# Editing a nanobody against a CENP-V/GFA domain

The nanobody covers a surface of loops, strands and a little helix on its target, a CENP-V/GFA domain-containing protein from Sphingomonadales. All structures here are computer models, and every effect on binding is a prediction from scoring them.

Target: MGLTGGCLCGNIRYELTTDPLMCVTCHCKNCQRQAGSALSIIVGVPEGSVTVEGEVKTYNDKGDSGATVRRQFCGDCGSPVFTLVEHPPGVMFIKAGTLDDTSSLKPAFHCYTKSKQDWVELGDIPGFETVPDAL

Starting nanobody: QVQLQESGGGLVQPGGSLRLSCAASGRSEIFLISSWFRQAPGKEREFVATASWNRDSTFYADSVQGRFTVSRDNAKNTVYLQMNSLKPEDTAVYYCAIFSISEKEGFRDYWGQGTQVTVSS

A model of the two together, with the target as the first chain:
């Protein structure tokens, strides 16, 4: 049984057929706005490893580099669920807050700490001031 | 700067096996994931397999599931693709890719030059 999750209202449900490849945070302003939070926590998974029930809506966006970023969310409740990127190829990202069980998640590093809110403490997890739009 | 070199390709009969290697050399970086892709003549590059560098997470395309196995030797900075029960449709140039991060250069993906695998009777 893989990890499961969904949006706030339950209209979108998903299941991972494998364990996550990576878990990271992003502190950039776009992630703060899209998540409505001080940061976004994302879980990288192989694109073909997610089965989805329900209809996602897509906001076609561009990263700071101009690379395409597709932000997928529930049209009924607004929950952001997935982010599809051009780089790295073959990987998609899940908004970690939509997972049913987050008790074992630990980010490997923080991205875009130059935009981190001052009161957020990073602890012993390493941070990078910027990163490519891949996240 | 990281450089990747694939090896182990060749000509094999249907049902045979090959083991591809992808050796990473260059500057020390944090490797995050490794992937294998392949491209047959006249076709788009397609995903074959991926593995986390520091976790036991792997994933395979449906077309190779159960026949191909990815593994790694972290001491040698080398990733392997064991290909069993090969079929003519597995004929392609196989590419290794590694996604990494460093404080100086940020996120990087590195690609090898490719190694030819030909499966024919």
């Amino acid at each position: 049984m893989g990890l499961t999750g969904g949006c706030l209202c339950g209209n979108i449900r998903y299941e991972l057929t494998t364990d996550p490849l990576m878990c990271v945070t992003c502190h950039c302003k776009n992630c703060q706005r899209q998540a409505g939070s001080a940061l976004s926590i994302i879980v990288g998974v192989p694109e073909g490893s997610v089965t989805v029930e329900g209809e996602v809506k897509t906001y076609n966006d561009k990263g700071d580099s101009g690379a395409t970023v597709r932000r997928q969310f529930c049209g009924d409740c607004g929950s952001p669920v997935f982010t599809l990127v051009e780089h790295p190829p073959g990987v998609m990202f899940i908004k970690a807050g939509t997972l049913d069980d987050t008790s074992s998640l630990k980010p490997a590093f923080h991205c875009y700490t130059k935009s981190k809110q001052d009161w957020v403490e990073l602890g012993d997890i390493p941070g990078f001031e910027t990163v490519p739009d891949a996240l | 700067q990281v450089q990747l070199q694939e090896s182990g390709g060749g000509l094999v009969q249907p049902g045979g096996s090959l083991r591809l290697s992808c050796a990473a050399s260059g500057r020390s970086e944090i490797f995050l994931i490794s992937s294998w892709f392949r491209q047959a003549p006249g076709k788009e590059r397609e995903f074959v397999a991926t593995a986390s560098w520091n976790r036991d997470s792997t994933f395979y395309a449906d077309s190779v599931q159960g026949r191909f196995t990815v593994s790694r030797d972290n001491a040698k900075n080398t990733v392997y693709l064991q290909m069993n029960s090969l079929k003519p449709e597995d004929t392609a140039v196989y590419y290794c890719a590694i996604f990494s991060i460093s404080e100086k250069e940020g996120f990087r993906d590195y690609w090898g030059q490719g190694t030819q695998v030909t499966v024919s009777s």

Numbering runs sequentially along each chain, not by an antibody scheme. Each trial alters the working design, the best so far, and is compared with it.

## Trial 1: N54L and S102N

Q: What do N54L in CDR2 and S102N in CDR3 do to the starting design?

A: They are predicted to boost binding and are carried forward. Asn54 has no lasting contact, whereas leucine grazes the target's nonpolar Leu21, Met22, Ala108 and Phe109. Asn102 gives up serine's faint touch on target Phe128. The binder also shifts, so neither edit can claim the gain alone.

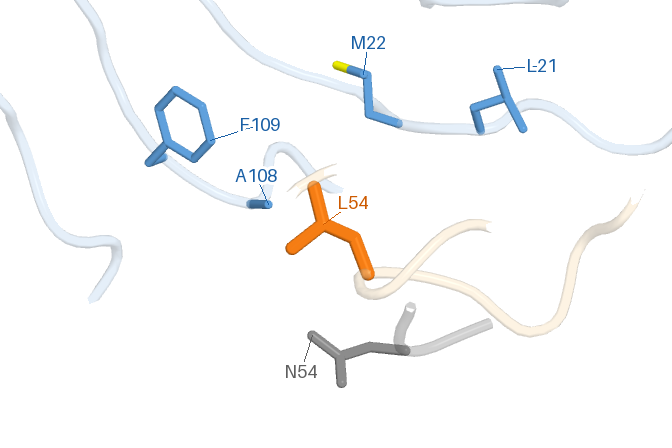
N54L near Leu21, Met22, Ala108 and Phe109, with the old side chain gray, the new one orange and target residues blue. Throughout, dashed lines are the polar contacts of just the one model drawn; the discussion ignores those that don't recur across predictions.

## Trial 2: E103R

Q: How does reversing a CDR3 charge with E103R play out?

A: Predicted binding is essentially unchanged, so the working design stands. Glutamate rests against target Phe128, while arginine only brushes Thr130. Neither forms a salt bridge, which may explain the indifference to charge.

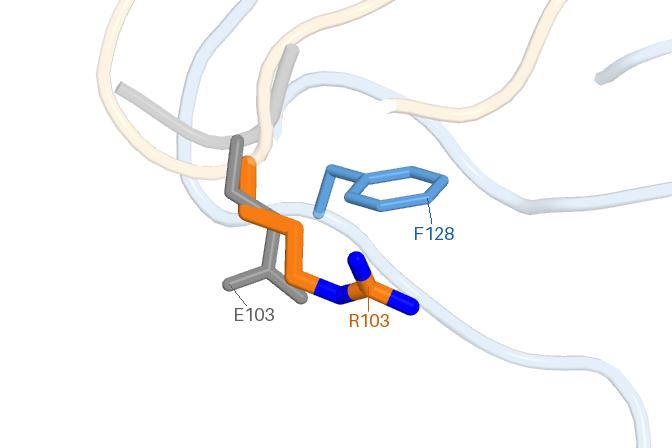
E103R beside target Phe128.

## Trial 3: D56L and F107Y

Q: What follows from D56L in CDR2 with F107Y in CDR3?

A: The modelled interaction gets weaker, and both are dropped. Leu56 loses aspartate's light contact with target Asp19. Phe107 lies against target Val131, but in a shifted pose tyrosine meets Ile42, Thr83 and Phe93 instead. Binder Ser57 also loses its hydrogen bond to Asp19's backbone, so the cost may be spread across both loops.

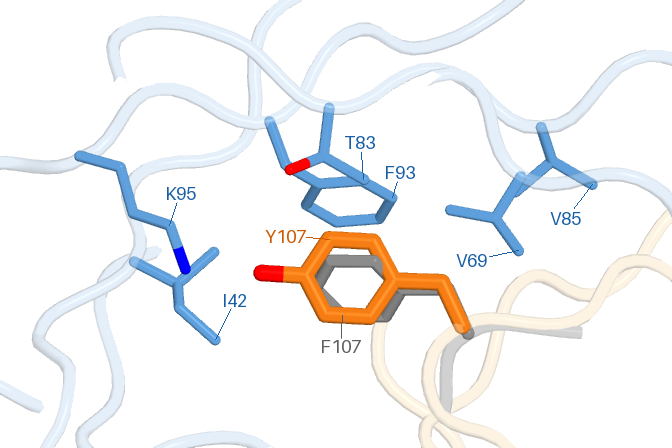
F107Y with target Ile42, Thr83 and Phe93, the old binder laid onto the new pose.

## Trial 4: R55N, T58E and G106V

Q: What about R55N and T58E in CDR2, plus G106V in CDR3?

A: The score calls it about even, and none is kept. Asn55 preserves arginine's hydrogen bond to the backbone of target Pro20 and adds one to Leu21, but gives up packing against them. Position 58 still bonds to target Thr18 through its own backbone, which needs no particular side chain. Val106 loses glycine's slight contact with target Val131 and Pro132.

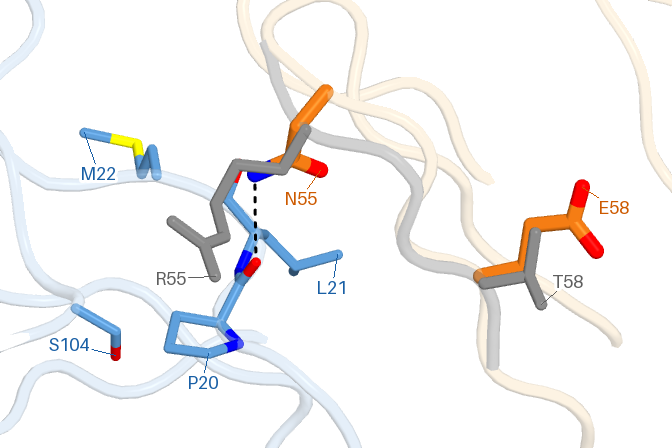
R55N and T58E with target Pro20, Leu21 and Met22.

## Trial 5: L32Q

Q: What happens when L32Q puts an amide in CDR1?

A: It is predicted to destabilize the complex severely and is discarded. Leucine sits against the ring of target Phe109, which glutamine hardly reaches. The pose moves, and contacts with target Asp19 and Val131 fall away. A polar amide is probably a poor partner for this aromatic surface.

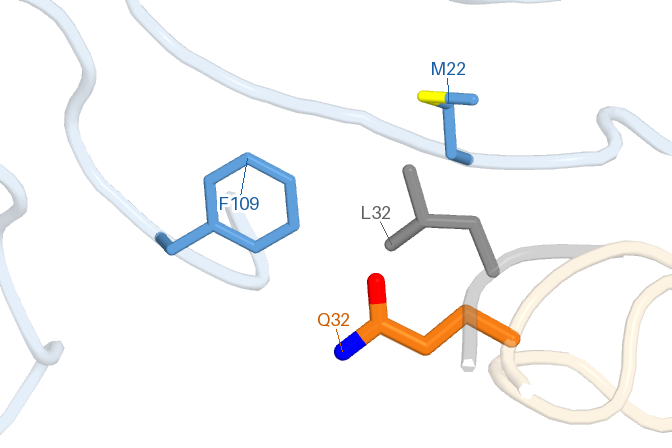
L32Q beside target Met22 and Phe109.

## Trial 6: S57K, F99L and I101V

Q: How does S57K in CDR2 fare alongside F99L and I101V in CDR3?

A: The trio is far inferior by the score and is set aside. Lys57 forms a salt bridge with target Asp19 but sacrifices serine's hydrogen bonds to the Asp19 and Pro20 backbone. Leu99 only skims target Pro88, where phenylalanine presses against His87 and Pro88. Val101 retains just a trace of isoleucine's contact with target Val131 and loses Phe109 and Phe128. The binder shifts, and blame cannot be divided.

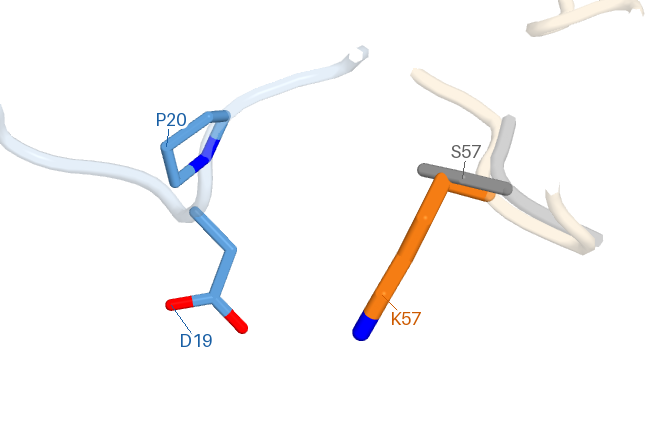
S57K near target Asp19 and Pro20, the old binder laid onto the new pose.

## Trial 7: S57V, T58G and F99N

Q: Where do S57V, T58G and F99N leave the design?

A: They are expected to hurt and are not adopted. Val57 still meets target Asp19 but has no hydroxyl for hydrogen bonding. Gly58 loses the bond to target Thr18, perhaps because glycine loosens the backbone. Asn99 keeps target Pro88 but not His87. Any of these losses could contribute.

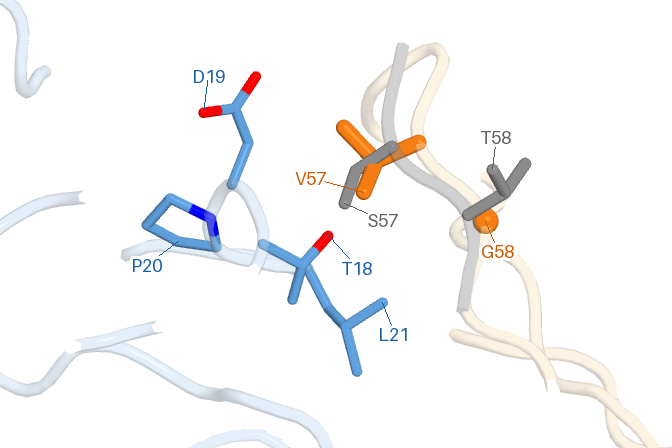
S57V and T58G along target Thr18, Asp19, Pro20 and Leu21.

## Trial 8: R55Y, E103S and D109T

Q: What comes of R55Y in CDR2 with E103S and D109T in CDR3?

A: The modelled interaction gets stronger, and all three enter the working design. Arginine bonds to target Pro20's backbone, whereas Tyr55 lies over Leu21 and Met22 and bonds to Cys23's backbone. A ring with a hydroxyl plausibly suits this mix of nonpolar and polar groups. Ser103 leaves target Phe128 to graze Thr130 and Val131, and Thr109, like aspartate, makes only light contact around His87. As the pose adjusts, binder Leu32 and Ile33 both reach target Met22. The credit belongs to the set.

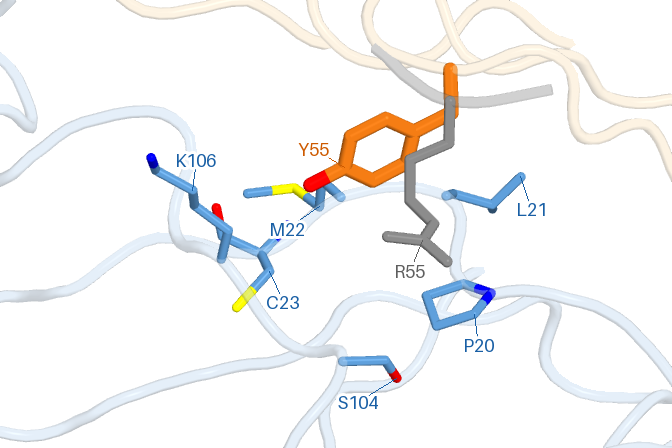
R55Y with target Pro20, Leu21, Met22 and Cys23.

## Trial 9: F99V

Q: What does F99V do by itself?

A: It is predicted to diminish binding sharply, so Phe99 stays. The ring spans target Met22, Pro88 and Phe93, while valine reaches only Pro88. Contacts gained elsewhere do not compensate, suggesting that the large ring fills space valine leaves empty.

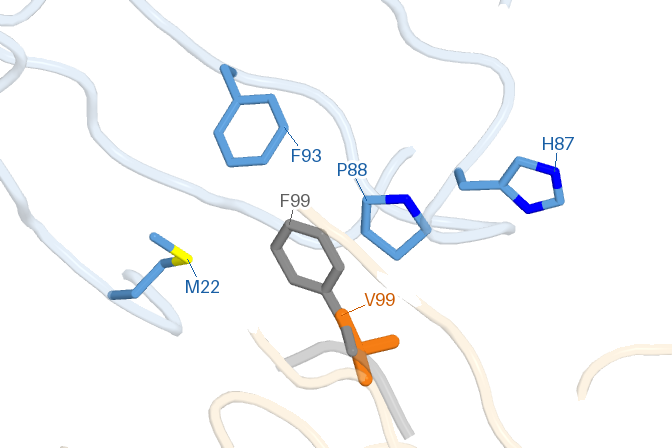
F99V among target Met22, His87, Pro88 and Phe93.

## Trial 10: I101V

Q: And I101V by itself?

A: This edit is predicted to stabilize the complex and joins the working design. Valine holds on to target Val131 and Pro132 while releasing Phe109. Meanwhile binder Ser103 gains a hydrogen bond to target Asp133, Tyr55 gains one to Lys106's backbone, and Phe107 meets Val131. The smaller side chain may let CDR3 settle better. Trial 6 shows how companion edits and a different background can hide such an effect.

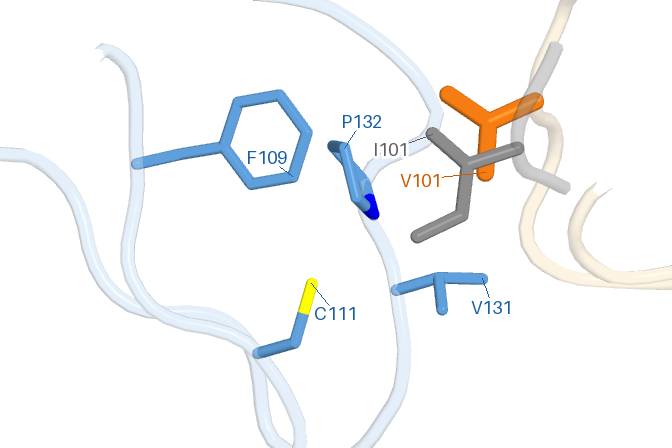
I101V near target Phe109, Cys111, Val131 and Pro132.

## Trial 11: S103V

Q: How does the complex respond to S103V?

A: Predicted binding diminishes, and serine is retained. Ser103 hydrogen-bonds to target Asp133 through both backbone and side chain. Valine loses these bonds and leans on Phe128 instead, apparently an inadequate exchange in this pose.

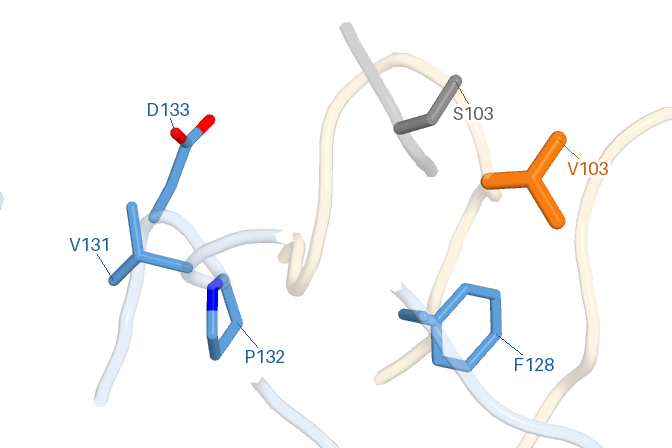
S103V with target Phe128, Val131, Pro132 and Asp133.

## Trial 12: I33S and F107Y

Q: What is the effect of pairing I33S in CDR1 with F107Y?

A: The pair is inferior by the score and is left out. Ile33 nestles against target Leu21, Met22 and Val91, while serine merely brushes the latter two. Tyr107 keeps target Val131 but loses Phe109 and Cys111. Both edits add polarity and thin the nonpolar packing, so either could be responsible.

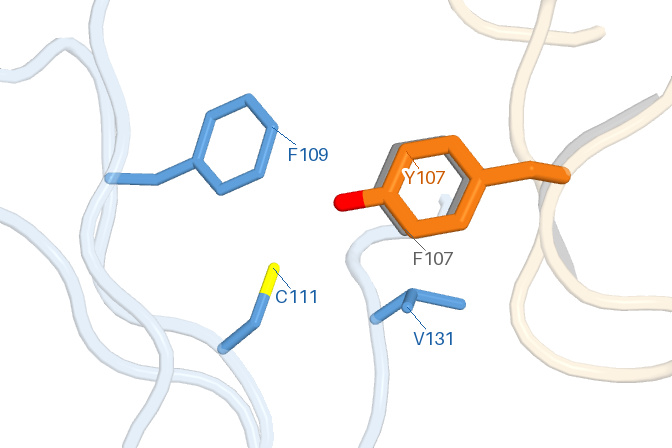
F107Y beside target Phe109, Cys111 and Val131.

## Trial 13: L54R

Q: What does a positive charge from L54R bring?

A: It is expected to make little difference, and leucine remains. Arginine exchanges contact with target Met22 and Ala108 for Leu135, while binder Leu32 slips off Phe109. Arginine's long hydrocarbon stem may supply comparable packing.

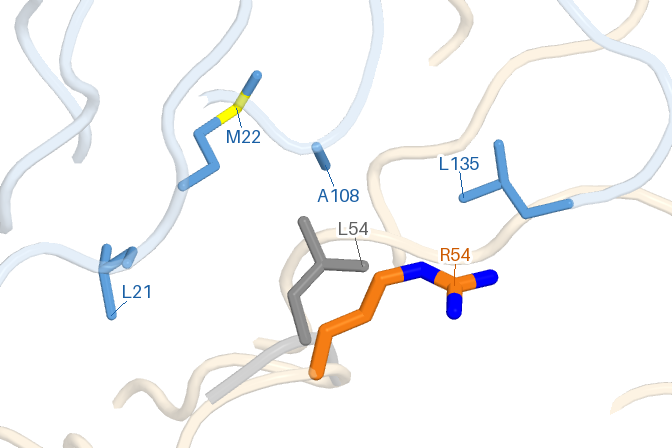
L54R with target Leu21, Met22, Ala108 and Leu135.

## Trial 14: S57Y and F99I

Q: How do S57Y and F99I perform together?

A: They are predicted to destabilize the complex greatly and are rejected. Before the edits, Ser57 bonds to target Pro20's backbone and Phe99 contacts Met22 and Pro88. Afterwards the binder cannot be placed reliably, so no new contacts can explain the result.

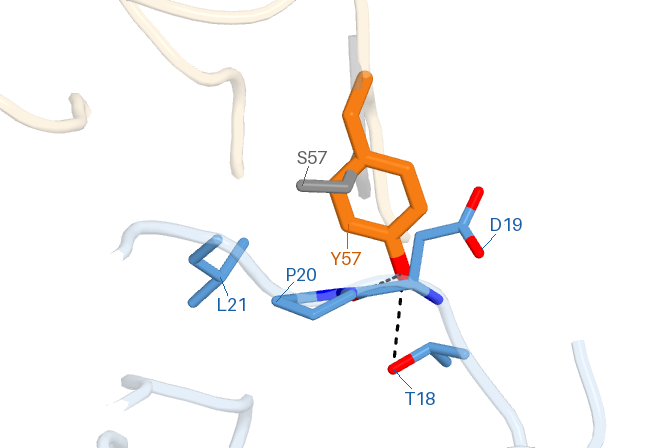
S57Y near target Thr18, Asp19, Pro20 and Leu21.

## Trial 15: F99A and F107L

Q: What results from F99A with F107L?

A: The modelled interaction gets much weaker, and both rings stay. Ala99 keeps target Pro88 but loses Met22. Leu107 abandons target Phe109, Cys111 and Val131 for a glancing touch on Pro88. Binder Ile30 also lets go of target Pro132 and Asp133, suggesting that the disturbance spreads to CDR1.

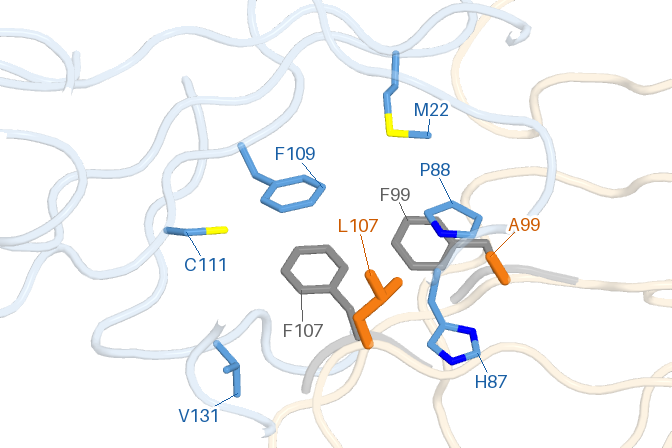
F99A and F107L with target Met22, Pro88, Phe109, Cys111 and Val131.

## Trial 16: I33W, Y55I and S57F

Q: What is the outcome of I33W, Y55I and S57F?

A: They are expected to hurt badly and are not kept. Ile33 and Tyr55 both cover target Leu21 and Met22, while Tyr55 and Ser57 bond to the target backbone. The replacements remove both hydroxyls and add bulk at 33 and 57. With no dependable pose, crowding and lost bonds remain guesses.

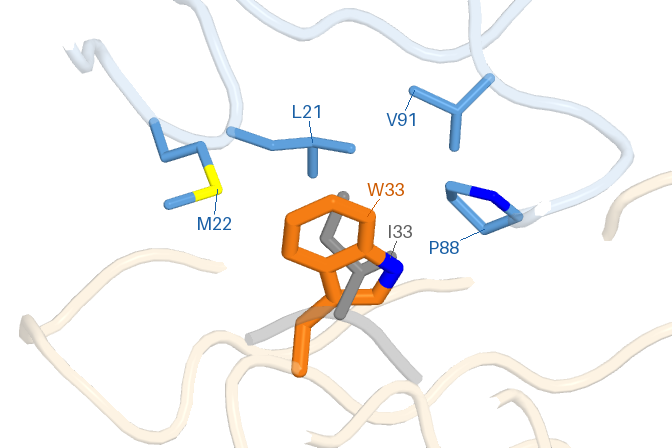
I33W among target Leu21, Met22, Pro88 and Val91.

## What the target wants from a binder

The best design comes from trial 10 and carries N54L, R55Y, I101V, S102N, E103S and D109T. It is far superior to the start by the score, and its interface is modelled with confidence.

Final nanobody: QVQLQESGGGLVQPGGSLRLSCAASGRSEIFLISSWFRQAPGKEREFVATASWLYDSTFYADSVQGRFTVSRDNAKNTVYLQMNSLKPEDTAVYYCAIFSVNSKEGFRTYWGQGTQVTVSS

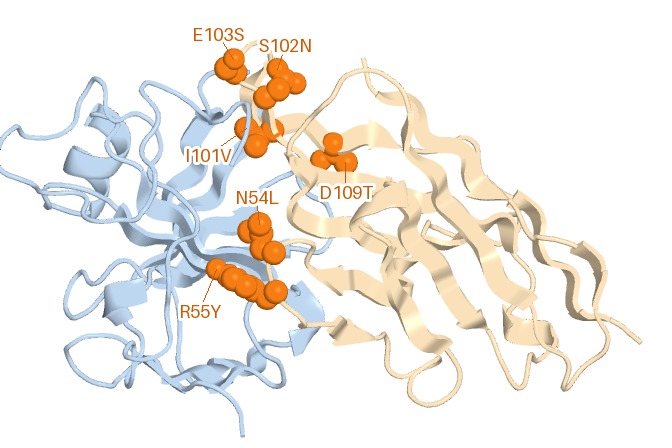
The final complex, target pale blue and binder pale orange, with side chains that differ from the start as orange spheres.

The predictions favor nonpolar cover for the target's Leu21, Met22, Pro88, Phe109 and Val131. Single edits support the binder's aromatic Phe99, aliphatic Leu32 and compact Val101. Ile33, Tyr55 and Phe107 also cover this surface, though their evidence comes from combined edits. Ile30, Phe59 and the framework's Phe37 and Trp111 add packing but are untested.

Around that core, the predictions favor small hydrogen-bonding residues: binder Ser103 at target Asp133 and, less certainly, Ser57 at Pro20's backbone. Binder Ser52 and Thr58 add bonds to target Leu21 and Thr18, and position 54 accepts leucine or arginine.

The models argue against shrinking Phe99, putting a polar amide at 32, or trading Ser103's hydrogen bonds for valine's packing. Every combination replacing Ser57 or Phe107 also lowers predicted binding, even one that gains a salt bridge.